The nanobody covers a surface of Corynebacterium glutaredoxin made up of an exposed β-strand, a neighboring helix and the loop leading into that helix. Structures and binding effects alike are computational predictions, with no experimental measurement behind them.

Target sequence: MKKVELMVRSTCGSCERVAGQIAPVVAKHGVQLALVDVDQDPELAAEYGDRVPVVVIDGEEFACWEVDNDDLDAELSN

Starting nanobody: QWQLVESGGGLVQAGGSLRLSCTASGFTLSNRIVGWYRQTAGNEREWVAFIMRERFAVYADSVKGRFTISRDNAKNTVYLQMNSLKPEDTAVYYCATNKPYYGFFYVTFNYWGQGTPVTVSS

Modelled complex:
């Protein structure tokens, strides 16, 4: 089963919007969705902090800033 | 001993309000994502809201605009203010957390409270 992580910061308004946008698609597939606060890990903050929100699927970046729900739905169908 | 304890549930008429509390003992909530979930008989627990620190909250579509999650780190407590309650909101409400950094919509392996029942009469 695929693992979907959304890299976020607590000060990121678009992170809140994207989390709400993708939650129904991820839930439809019965896939685990995790919110990951990058500011609690210096390595995550360095890698993702300037580019949040970032969707990561099975450890690989899928999208940043904006997510197309049709593309996400297709990716999770594989 | 590490515990989450929910409180504030009860019986309320549709359109009414309740505030639920989730207090941790034995560990600190301030560096953790904390969620509220609810469960009706025979169903899996349904995610309701997350809070990350004091400024970031995410809500399920079914409660957006009616529920507000907040935290008071000095009391090691997270709240769920539930307004404009509907009979569909009737459930046992649980708070939960996981390791630092992580909140899960689809829940496994969280620390859970015992739950606080909420009944909304029509």
């Amino acid at each position: 089963m695929k693992k979907v992580e959304l890299m976020v910061r607590s000060t990121c308004g678009s992170c809140e919007r994207v989390a709400g946008q993708i939650a129904p698609v991820v839930a439809k597939h019965g896939v685990q969705l995790a919110l990951v606060d990058v500011d609690q890990d210096p390595e995550l903050a360095a890698e993702y902090g300037d580019r949040v929100p970032v969707v990561v699927i099975d450890g690989e970046e899928f999208a940043c800033w904006e997510v197309d729900n049709d593309d996400l739905d297709a990716e999770l169908s594989n | 001993q590490w515990q989450l304890v929910e409180s504030g549930g009860g019986l309320v008429q549709a359109g009414g309000s309740l505030r639920l509390s989730c207090t941790a003992s034995g560990f600190t909530l301030s560096n953790r994502i904390v969620g509220w979930y609810r469960q009706t008989a025979g169903n899996e627990r349904e995610w309701v809201a997350f809070i990350m620190r004091e400024r970031f909250a995410v809500y399920a579509d079914s409660v957006k605009g009616r529920f507000t999650i907040s935290r008071d780190n000095a009391k090691n407590t997270v709240y769920l203010q539930m307004n404009s309650l509907k009979p569909e909101d009737t459930a046992v409400y649980y708070c939960a957390t996981n390791k630092p950094y992580y909140g899960f919509f689809y829940v496994t392996f969280n620390y859970w409270g015992q739950g606080t029942p909420v009944t909304v009469s029509s």

Numbering is sequential along each chain and follows no antibody scheme. At the start, the binder's CDR3 loop pairs backbone to backbone with target strand residues L33, L35 and D37. CDR2 covers target L35, the V8–S10 stretch and helix residues C15, E16 and A19. Each variant is built on the current lead, initially this design, and compared with it.

F56N replaces a CDR2 phenylalanine that rests against target V8, S10, C15 and E16. The variant comes out behind in the prediction. It has no reliable pose to inspect, but a small polar amide probably cannot cover the patch as the ring does.

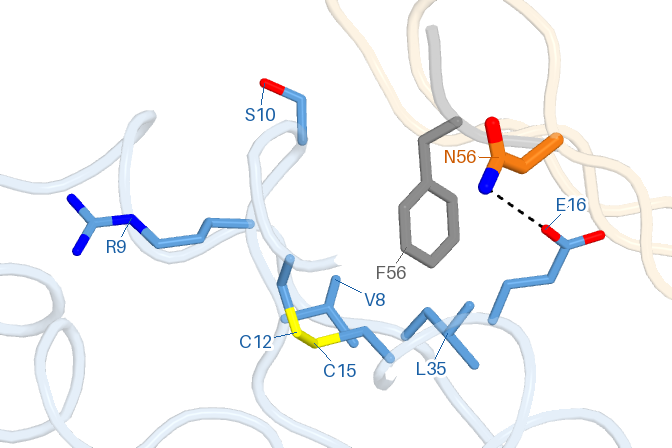
F56N near target V8, S10, C15 and E16, with the old side chain gray, the new one orange and target residues blue. Only one of the repeated predictions is pictured each time, with dashes for its possible hydrogen bonds; only those that persist from model to model count as bonds in the text.

F56T puts a short, branched side chain in place of the same ring. Predicted affinity decreases, and the binder's placement is again uncertain. Like asparagine, threonine presumably offers too little nonpolar surface.

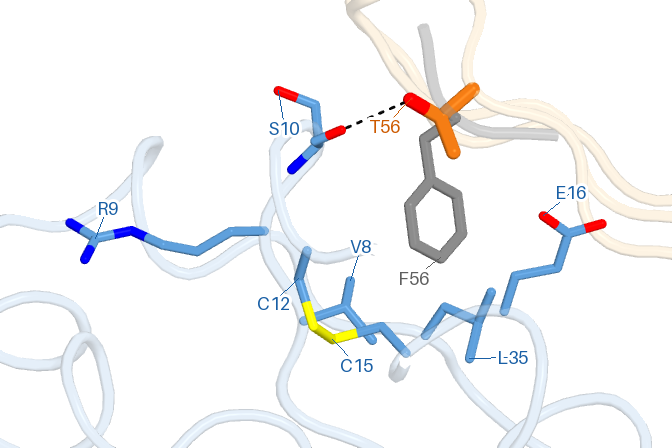
F56T beside target V8, S10, C15 and E16.

In CDR3, F104R exchanges a ring lying on target Q32 and A34 for a long, positively charged side chain. The substitution is computed to be favorable, and the variant becomes the current lead. R104 forms a salt bridge with target E5 and lies against A34 and V36. The pose shifts too: binder F105 now pairs with the backbone of target L35, suggesting that CDR3 slides along the strand. Binder M52 leaves target R9 and S10 and joins F56 in contacting L35, while binder I33 loses that contact. The gain may reflect the charge pair, the rearrangement or both.

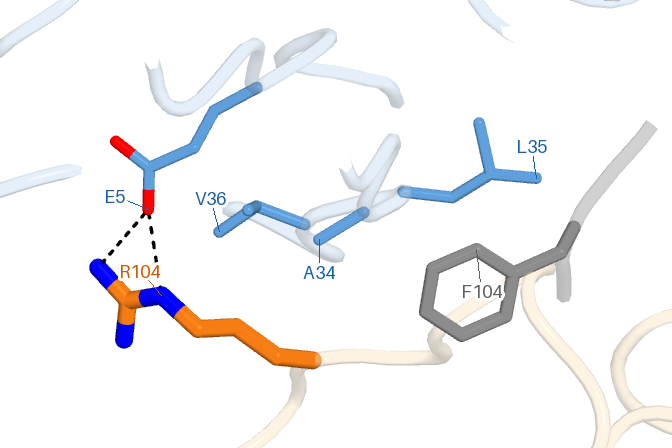
F104R with target E5, A34 and V36, the old binder laid onto the new pose.

Y106H alters a CDR3 tyrosine that, in this pose, covers target Q32 and A34. Predicted affinity decreases sharply. No dependable pose emerges; histidine's smaller, more polar ring may cover this part of the strand poorly.

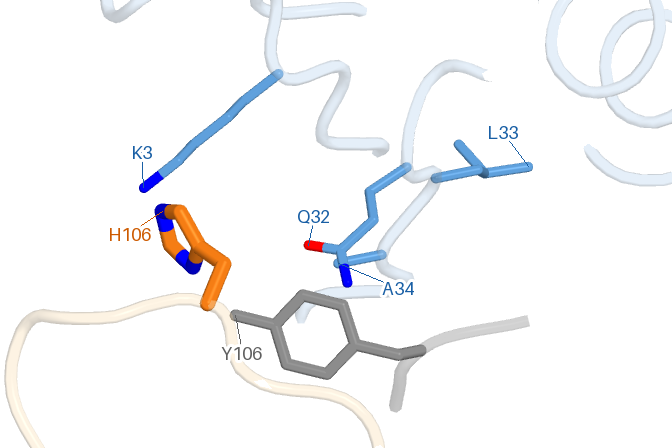
Y106H near target Q32 and A34, the variant laid onto the earlier design's pose.

F105Y adds a hydroxyl to the CDR3 residue that meets target L35 through both backbone pairing and packing. This variant comes out ahead in the prediction and is carried forward. Y105 keeps both contacts and adds a hydrogen bond to target Q40, a plausible source of the gain.

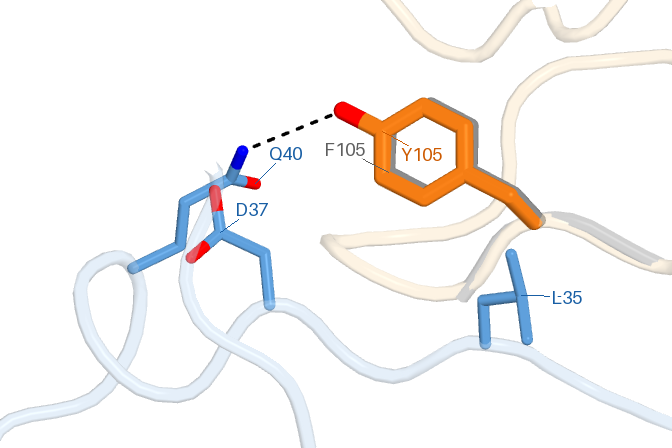
F105Y alongside target L35, D37 and Q40.

V107Y enlarges a CDR3 valine that touches target L33 and hydrogen-bonds to its backbone. The change is computed to be strongly unfavorable. The binder can no longer be placed with confidence, perhaps because the bulky ring crowds the paired backbones.

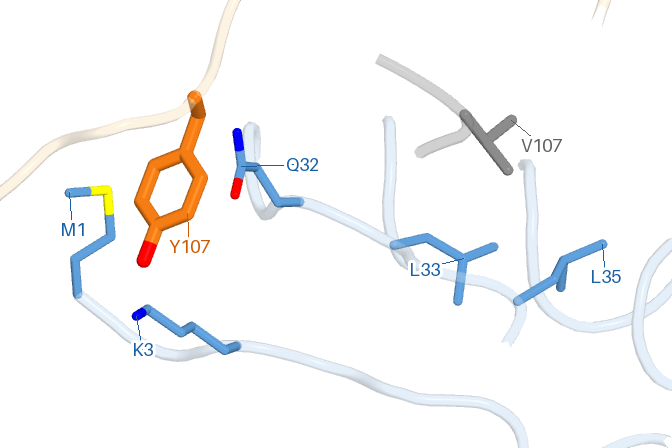
V107Y near target Q32, L33 and L35, the variant laid onto the earlier design's pose.

F56M swaps the CDR2 ring, now touching target V8, S10, C15, E16 and L35, for a flexible nonpolar chain. Predicted affinity decreases. Methionine retains these contacts except for S10. Together with the asparagine and threonine variants, this suggests that the ring's breadth and rigidity matter as well as its hydrophobicity.

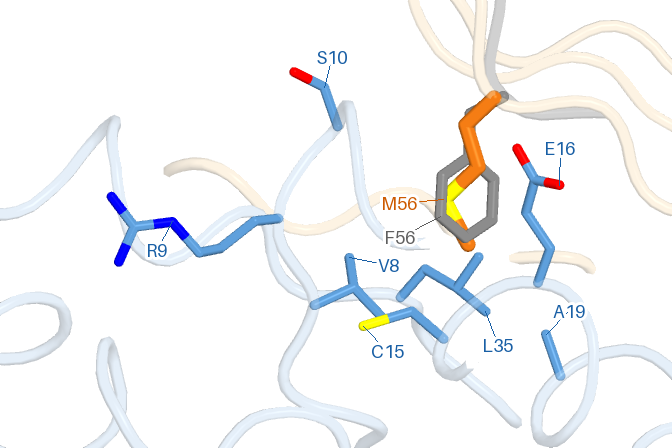
F56M among target V8, S10, C15, E16 and L35.

F50E introduces a negative charge where a CDR2 phenylalanine leans on target L35. The variant comes out far behind in the prediction, without a trustworthy pose. A carboxylate against leucine would likely lose its surrounding water and find no compensating partner.

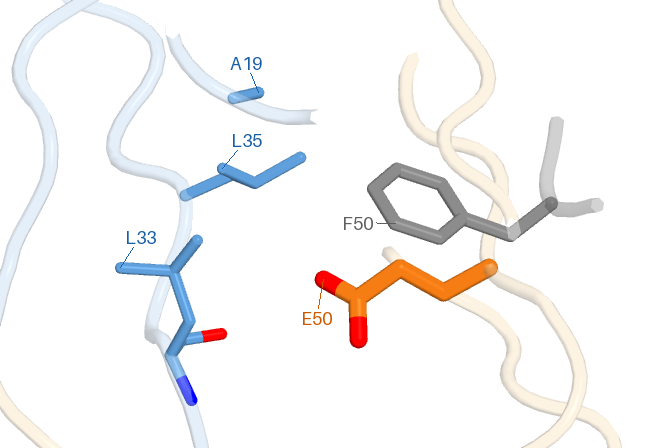
F50E with target A19, L33 and L35.

T108V replaces the hydroxyl of a CDR3 threonine with a methyl group, at a position that only grazes target V31, Q32 and L33. Predicted affinity is essentially unchanged, so the current lead keeps threonine. Valine settles against target Q32, apparently too peripheral a contact to matter.

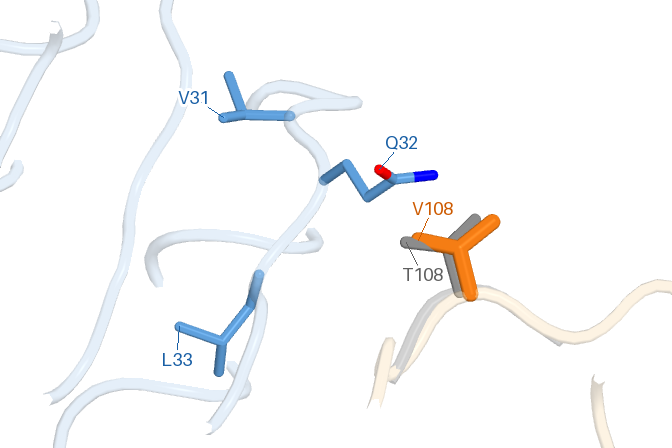
T108V next to target V31, Q32 and L33.

V58Q lengthens a CDR2 side chain that sits on A19 of the target helix. It is computed to be highly unfavorable, and the complex is poorly defined. Close contact with alanine probably suits a compact nonpolar group better than a long polar one.

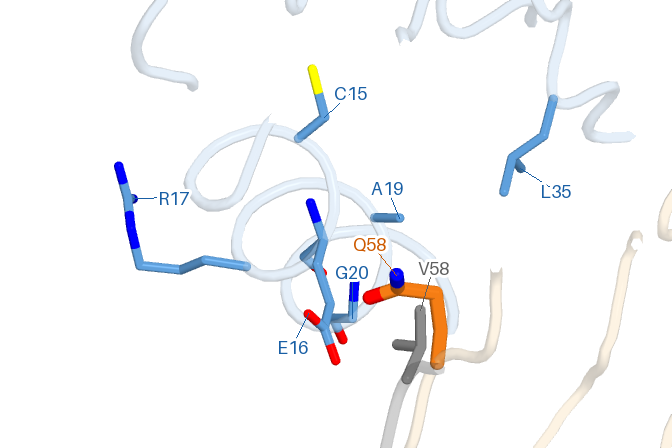
V58Q by target E16, A19 and G20.

Y102P puts proline in place of a CDR3 tyrosine that has no consistent target contact in the current lead. Predicted affinity increases, and the substitution is kept. P102 only brushes target Q40, so contacts do not explain the result. Proline may restrict the loop to a shape suited to strand pairing.

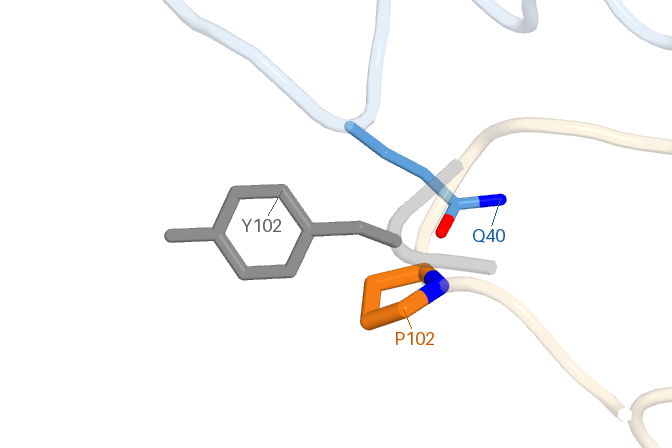
Y102P near target Q40.

V107M gives the valine paired with target L33 a longer, unbranched replacement. In the prediction, it comes out behind. M107 preserves the backbone bond and the packing, but binder W47 loses contact with target P24, and binder A57 loses its backbone hydrogen bond to target E16. As with tyrosine, extra size may be the problem, here easing the binder off the helix.

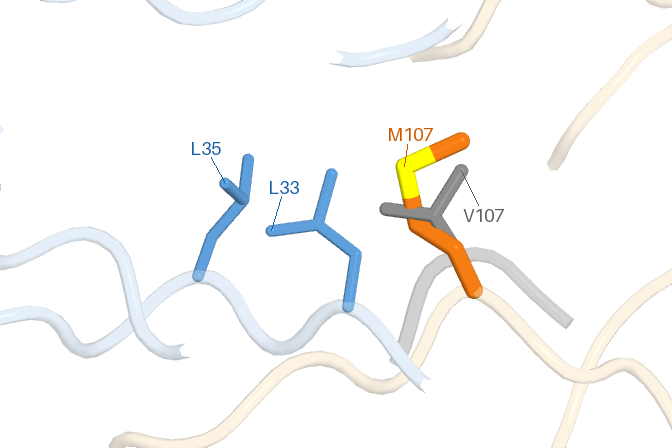
V107M beside target L33 and L35.

Y105A removes the ring from the CDR3 residue that bonds to target Q40 and to the backbone of L35. A large decrease in predicted affinity follows, with no reliable pose. Alanine could still make the backbone bond, so the aromatic side chain probably helps hold this segment in place.

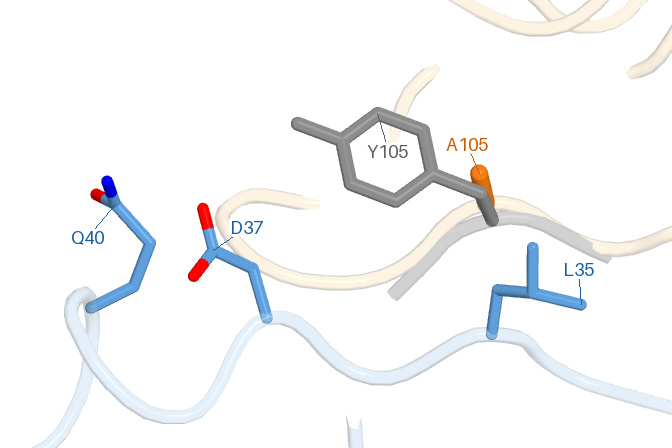
Y105A with target L35, D37 and Q40.

R53L replaces a CDR2 arginine that forms a salt bridge with target D37. The substitution is computed to be favorable and joins the current lead. L53 rests on target S10, while binder M52 loses contact with target V8 and binder Y105 loses its hydrogen bond to Q40. The contacts alone do not account for the gain, though an exposed salt bridge may be worth less than leucine's packing.

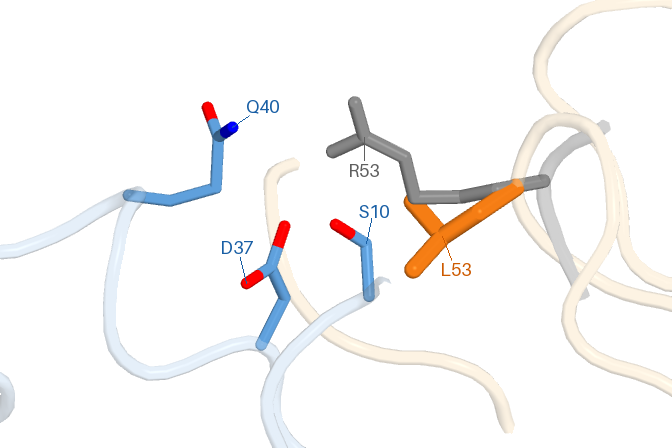
R53L near target S10, D37 and Q40.

Y105K puts a flexible, charged chain at a position whose remaining contact is the backbone bond to target L35. This variant comes out far behind in the prediction and cannot be confidently positioned. Since the Q40 bond is already absent, the ring itself seems important, perhaps for supporting the extended shape of CDR3.

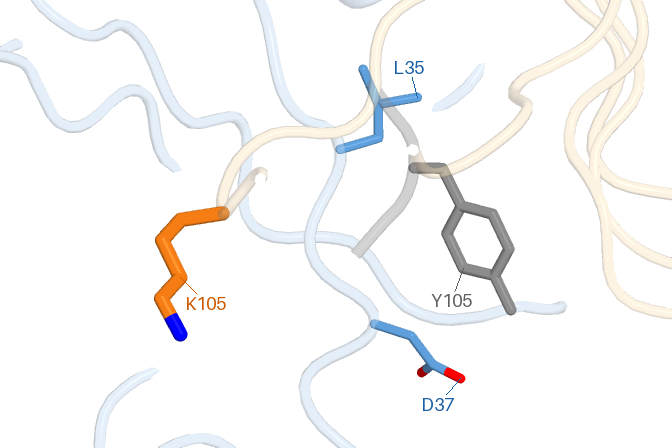
Y105K near target L35 and D37, the variant laid onto the earlier design's pose.

R104N shortens and neutralizes the CDR3 arginine that pairs with target E5 and lies across V36. Predicted affinity decreases steeply, and the pose becomes uncertain. Asparagine is probably too short to reach E5 and too small and polar to cover V36.

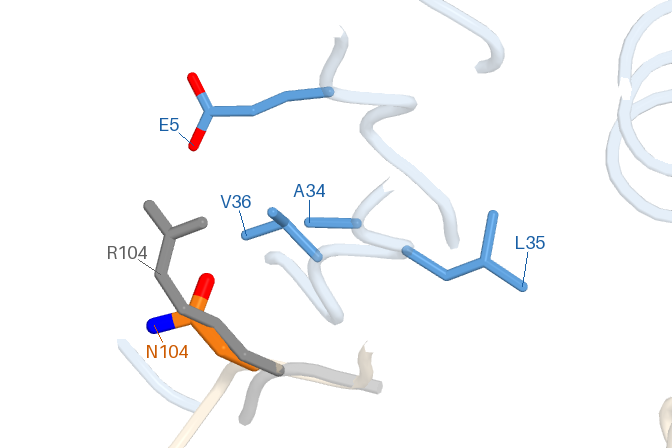
R104N with target E5, A34 and V36.

R104Y trades the same arginine, with its contacts to target E5 and V36, for an aromatic residue. The two designs come out about level in the prediction, and arginine stays. Y104 covers V36 without a salt bridge, suggesting that broad packing can stand in for the charge pair. The earlier phenylalanine sat in a different pose and sequence background, so it is not directly comparable.

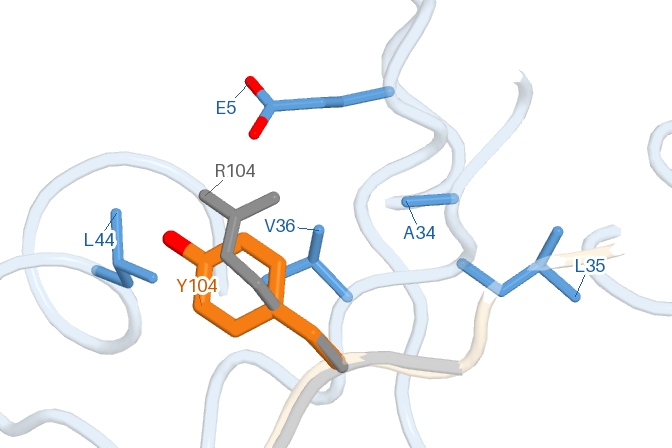
R104Y beside target E5, V36 and L44.

The best design overall carries R53L, Y102P, F104R and F105Y. It comes out far ahead of the start in the prediction, with a confidently modelled interface.

Final nanobody: QWQLVESGGGLVQAGGSLRLSCTASGFTLSNRIVGWYRQTAGNEREWVAFIMLERFAVYADSVKGRFTISRDNAKNTVYLQMNSLKPEDTAVYYCATNKPYPGRYYVTFNYWGQGTPVTVSS

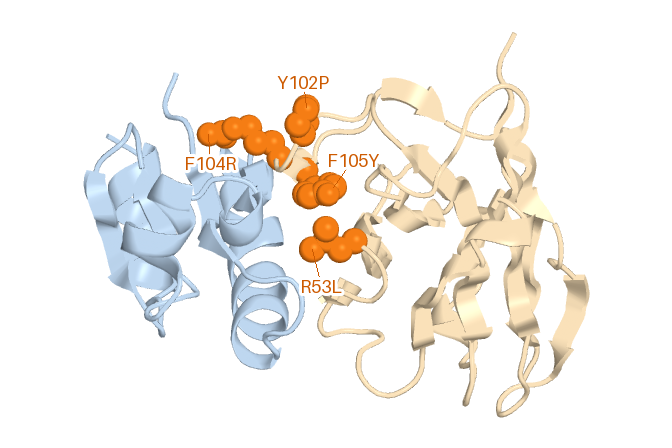
The whole final complex, with the target pale blue, the binder pale orange and side chains that differ from the start as orange spheres.

Against this target, the predictions favor a CDR3 that runs along the exposed strand, with binder G103, Y105 and V107 pairing with the backbones of target D37, L35 and L33, respectively. Among the residues tried, they prefer proline at binder position 102, tyrosine at 105 and 106, and compact valine at 107. Position 104 does best with a large side chain over target V36, either arginine, which also reaches E5, or tyrosine. Position 108 accepts threonine or valine.

In CDR2, the predictions favor nonpolar packing: F50 on target L35, L53 on S10, V58 on A19, and the F56 ring spanning V8, S10, C15, E16 and L35. They disfavor polar or charged replacements at binder positions 50, 56 and 58, loss of the ring at 56 or 105, asparagine at 104, histidine at 106 and added bulk at 107.